Researcher: This site mixes acidic and basic side chains with hydrophobic patches, across helices and exposed strand edges, so a binder has to cover nonpolar surface without stranding a charge. The target is the molybdopterin synthase catalytic subunit from Desulfobacterales, and the binder is a nanobody, numbered sequentially rather than by an antibody scheme.

Target: MDQNRLINQIKTSADYDRVGMILTHHGVVRATSRDGRPVSGVRLEVNRDRIDEIIDTEKQQPGIVEILVEITETTELAVGDDIMLIAVAGDFRENVLDCMARMIDAVKKRVTAKTEYYE

Starting nanobody: QVQLVESGGGLVQPGGSLRLSCAASGSNFSYYRMGWYRQAPGKQRELVAHIDSDGSTNYADSVKGRFTISRDNAKNTVYLQMNSLKPEDTAVYYCNERLYYSLPGGPIIIGSILSWGQGTQVTVSS

Modeller: All structures and outcomes here are computed predictions about the interface, not measurements.

Researcher: In the binder's CDR3, Ile109 rests against target Arg5, Leu6 and Glu70. Is I109L expected to enhance or reduce affinity?

Modeller: Expected to do neither. Leucine keeps Leu6 and Glu70 but leaves Arg5, so a similar hydrophobic shape seems sufficient. The starting nanobody remains the working design.

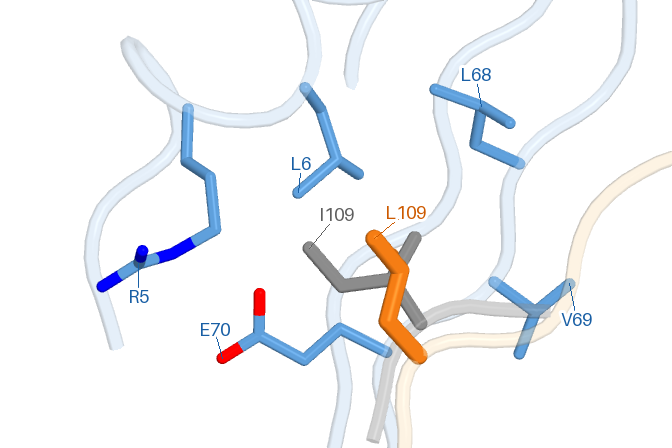
I109L near target Arg5, Leu6 and Glu70, with the old side chain gray, the new one orange and target residues blue. Throughout, dashed lines are the polar contacts of just the one model drawn; the text follows the consensus of the predictions, so the two can differ.

Researcher: CDR3 Leu103 also lies against target Arg5. How does L103V change affinity?

Modeller: It probably leaves it unchanged. The shorter valine has no steady contact, suggesting that this packing contributes little. We keep leucine.

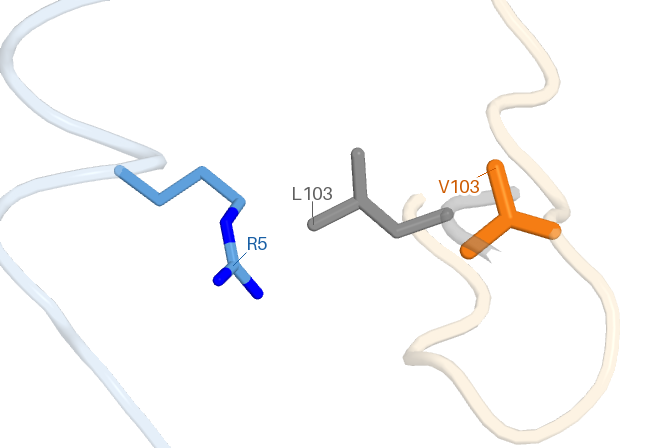
L103V beside target Arg5.

Researcher: CDR2 Asn58 hydrogen-bonds to target Asp49, and CDR3 Arg98 forms salt bridges with Asp52 and Asp56. With N58P/R98Y, which way would binding move?

Modeller: Sharply downward, most likely, with no reliable docking predicted. Tyrosine lacks the positive charge and proline cannot donate a hydrogen bond. Either could be responsible, and neither is kept.

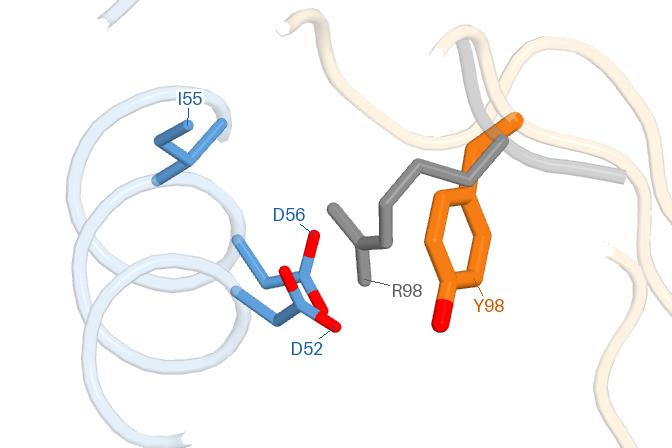
R98Y near target Asp52, Ile55 and Asp56, laid onto the earlier design's pose.

Researcher: In CDR3, Ser112 lies against target Lys59 and hydrogen-bonds to Glu66, which Leu114 only grazes. Should S112D/L114F strengthen or weaken binding?

Modeller: It is expected to weaken it greatly, leaving the placement uncertain. Aspartate may repel Glu66, though the bulkier phenylalanine could also matter.

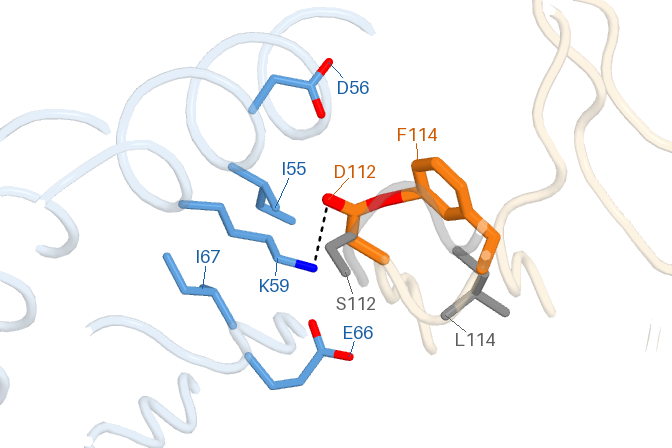
S112D/L114F near target Lys59, Glu66 and Ile67.

Researcher: What does S112I/L114V, replacing the same two residues by target Glu66, do to affinity?

Modeller: It probably lowers it a great deal, again without a dependable pose. Isoleucine has no hydroxyl to offer Glu66, a plausible but unisolated cause. Both pairs are set aside.

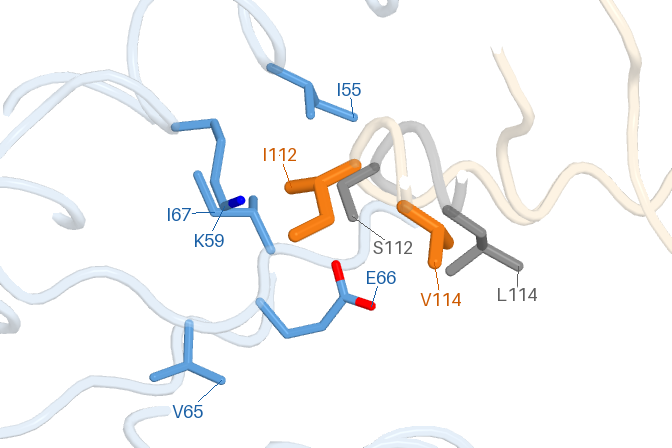
S112I/L114V near target Lys59, Glu66 and Ile67.

Researcher: CDR3 Tyr100 just brushes target Arg48. If the working design acquires Y100R, where does binding go?

Modeller: Upward, most likely. Arginine forms salt bridges with target Asp49 and Asp52, apparently using acidic partners that tyrosine misses. Binder Ile108 also gains a backbone hydrogen bond with target Ile71, while Asn58 loses its bond to Asp49. Y100R joins the working design.

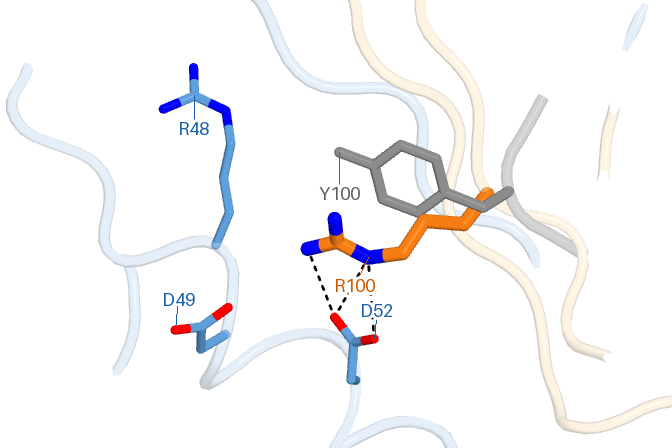
Y100R among target Arg48, Asp49 and Asp52.

Researcher: CDR3 Gly111 lightly touches target Ile55 and Glu66 through Leu68, while Ser112 now hydrogen-bonds to Lys59 and Glu66. Is G111S/S112R expected to help or hurt affinity?

Modeller: Expected to hurt it badly, with no trustworthy arrangement emerging. Arginine might crowd the site or repel Lys59, but this candidate cannot separate the edits. It is dropped.

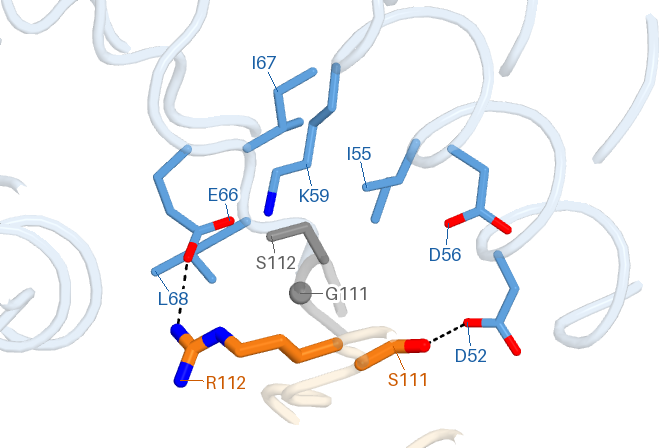
G111S/S112R near target Ile55, Lys59, Glu66 and Leu68.

Researcher: CDR3 Leu99 sits against target Gln9. How does L99E affect affinity?

Modeller: It probably lowers it steeply, and the binder has no settled position. This edit comes alone, so leucine stays. Glutamate may trade nonpolar packing for an unwelcome charge near target Glu66 and Leu68.

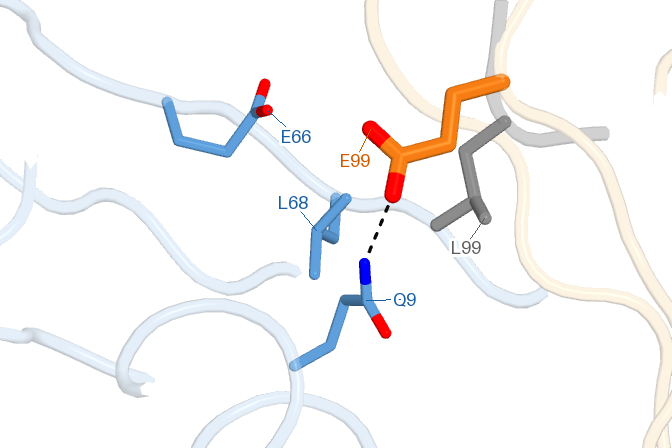
L99E near target Gln9, Glu66 and Leu68.

Researcher: CDR1 Arg33 has a salt bridge with target Asp52. Which direction would R33N take binding?

Modeller: Probably nowhere; it stays flat. Asparagine makes no lasting contact, but binder Asn58 regains its bond to target Asp49. With Arg98 and Arg100 also serving Asp52, this bridge may be redundant. The working design retains Arg33.

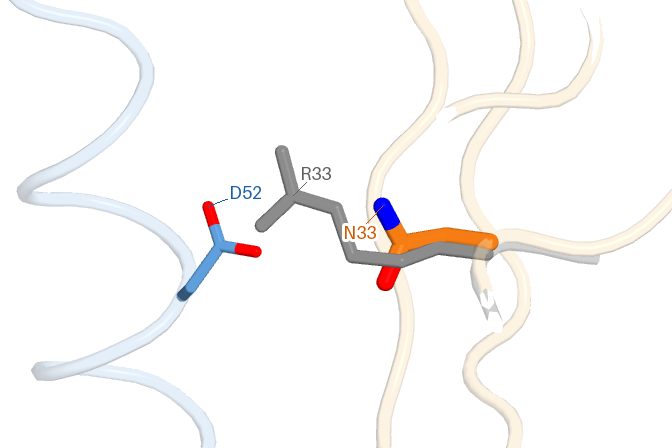
R33N beside target Asp52.

Researcher: Binder Ile108 packs against target Arg48 and pairs its backbone with Ile71, and Ser112 bonds to Lys59 and Glu66. Should I108F/S112T enhance or reduce affinity?

Modeller: A large reduction is expected, with no credible pose, so we leave it. Threonine retains a hydroxyl, but its extra methyl may not fit. Phenylalanine's bulk could equally be the cause.

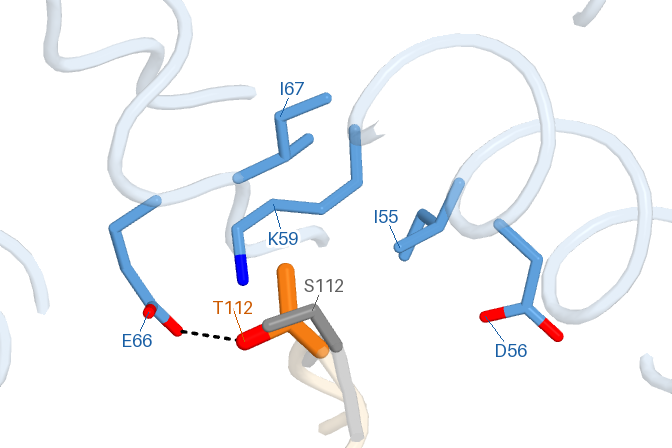
S112T near target Lys59, Glu66 and Ile67.

Researcher: L99D/S112L replaces the binder's leucine on target Gln9 and its serine between Lys59 and Glu66. What happens to affinity?

Modeller: It probably falls far, and the docking is unresolved. Aspartate may repeat glutamate's problem at 99, while leucine removes the hydroxyl at 112. Neither is carried forward.

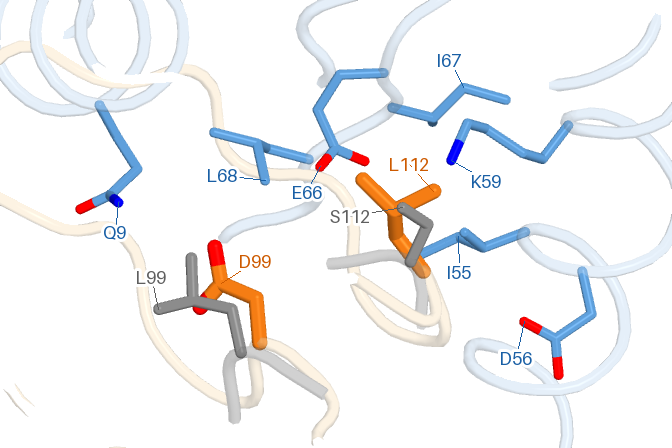
L99D/S112L near target Gln9, Lys59 and Glu66, laid onto the earlier design's pose.

Researcher: CDR3 Tyr101 skims target Arg5, and Gly111 lies close to Ile55 and the Glu66 strand. With Y101S/G111M, which way would binding go?

Modeller: Well down, most likely, with no convincing placement, so it is dropped. Methionine may be too large there, or tyrosine may support the loop. The light original contacts do not settle it.

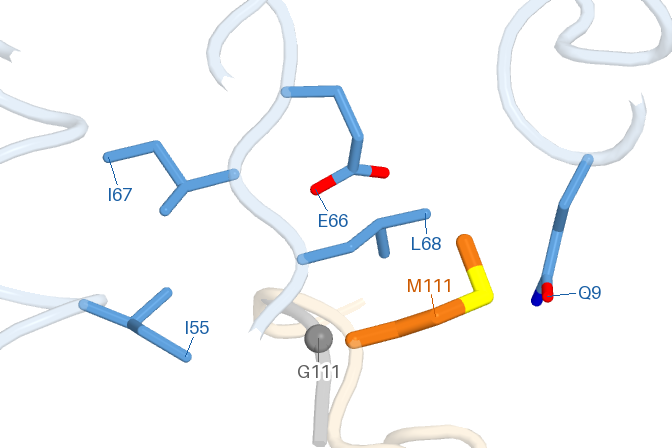
G111M near target Ile55, Glu66, Ile67 and Leu68.

Researcher: Binder Arg100 bridges to target Asp49 and Asp52. Is R100K expected to raise or reduce affinity?

Modeller: Expected to reduce it greatly. Lysine holds no steady contact, and the backbone bond from binder Ile108 to target Ile71 disappears. Charge alone seems insufficient, perhaps because arginine's broad guanidinium group can span both carboxylates. Arginine stays.

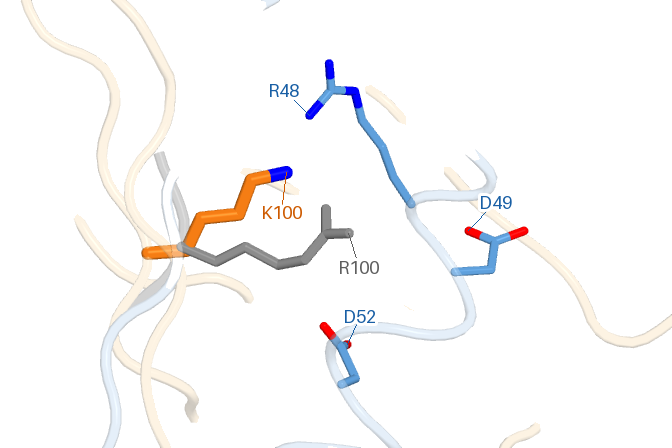
R100K among target Arg48, Asp49 and Asp52.

Researcher: CDR1 Ser30 and Tyr31 have no consistent contact with the target. How does S30D/Y31R change affinity?

Modeller: It probably raises it, and both edits enter the working design. Asp30 stays clear of the target, Arg31 only grazes target Gln9, and binder Ile108 adds packing with Glu73. These small changes do not readily explain the gain, and neither edit can be credited alone.

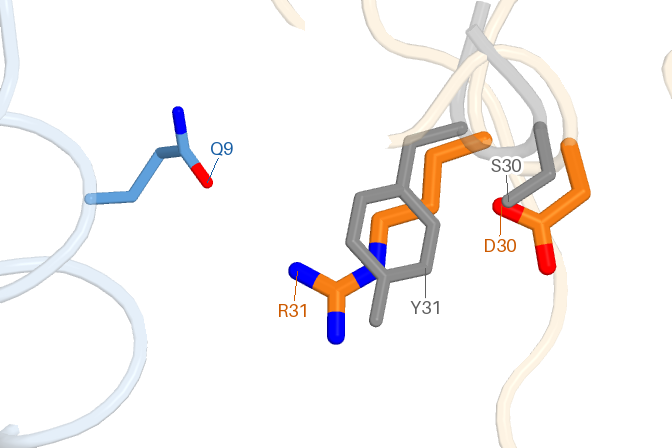
S30D/Y31R near target Gln9.

Researcher: Binder Gly111 still lightly touches target Ile55 and Glu66 through Leu68, and Leu114 brushes Glu66. If we add G111S/L114E, where does binding move?

Modeller: Upward, most likely, so the pair is kept. Ser111 packs against target Leu68, while Glu114 has no stable contact. Binder Ser112 gains hydrogen bonds to the backbone of target Ile67, and Ile113 reaches Gln9, although Arg98 lets go of Asp52. Closer strand pairing may explain the gain, though we cannot say which edit drives it. Serine's presence here also points toward S112R as the trouble in G111S/S112R.

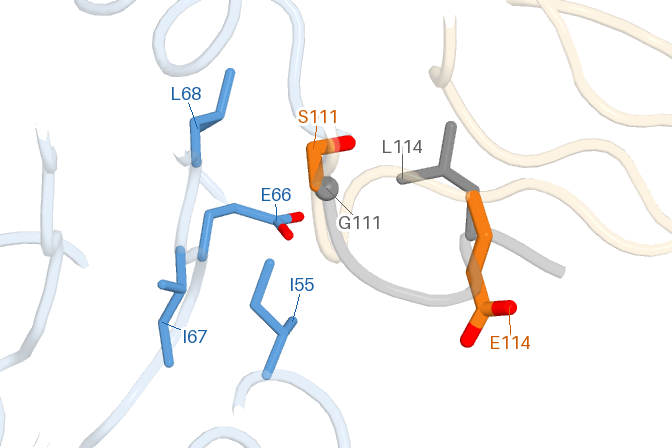
G111S/L114E near target Ile55, Glu66, Ile67 and Leu68.

Researcher: CDR3 Ile110 nestles against target Arg48, Ile51, Asp52 and Ile55, and its backbone bonds to Val69. Should I110T enhance or reduce affinity?

Modeller: It is expected to reduce it greatly. Threonine keeps Ile51 and the backbone bond, and adds a hydrogen bond to Asp52, but loses packing with Arg48 and Ile55. The polar bond apparently cannot repay the lost hydrophobic cover, so isoleucine stays.

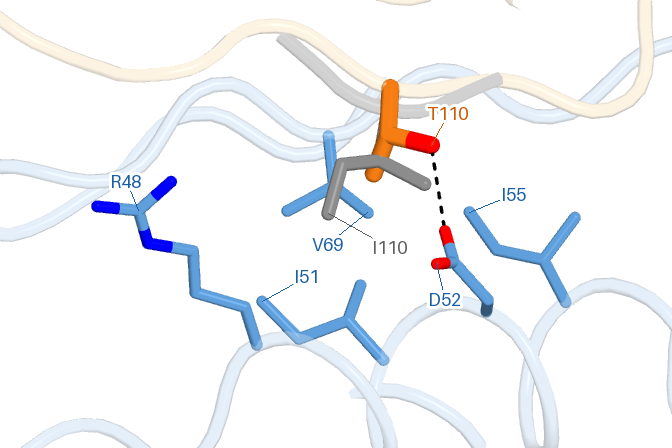
I110T among target Arg48, Ile51, Asp52, Ile55 and Val69.

Researcher: Which design comes out best overall?

Modeller: The one carrying S30D/Y31R/Y100R/G111S/L114E. It is predicted to bind far better than the start, with a confidently modelled interface.

Final nanobody: QVQLVESGGGLVQPGGSLRLSCAASGSNFDRYRMGWYRQAPGKQRELVAHIDSDGSTNYADSVKGRFTISRDNAKNTVYLQMNSLKPEDTAVYYCNERLRYSLPGGPIIISSIESWGQGTQVTVSS

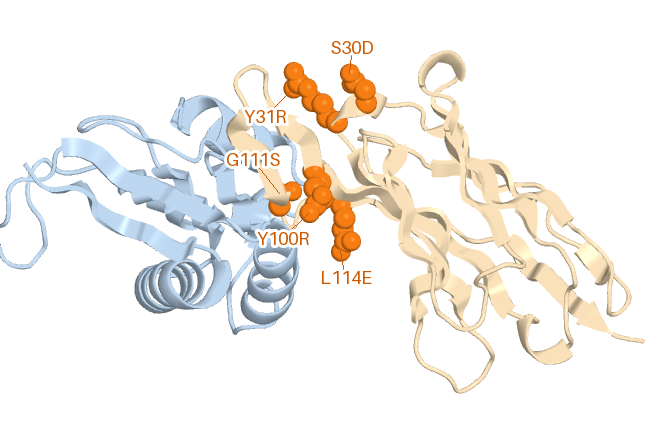
The final complex, with the target pale blue, the binder pale orange and side chains that differ from the start as orange spheres.

Researcher: What does this target want from a binder?

Modeller: The predictions favor a CDR3 lying along the target's strand, with binder Ile108, Ile110 and Ser112 making backbone hydrogen bonds to target Ile71, Val69 and Ile67. They favor hydrophobic side chains at binder position 110, over target Ile51 and Ile55, and at 99, against Gln9. For the target's acidic helix, they favor arginine at 100, facing Asp49 and Asp52, with Arg98 retained opposite Asp56.

Small residues appear to suit binder positions 111 and 112, with serine at both in the best design. Every replacement of Ser112 fares far worse, though always alongside another edit. Positions 33, 103 and 109 tolerate the changes tried, and the charged residues at 30, 31 and 114 help only as far as their paired edits show. The predictions argue against an acid at 99, lysine at 100 and polar threonine at 110, and more tentatively against added bulk at 111 or 112.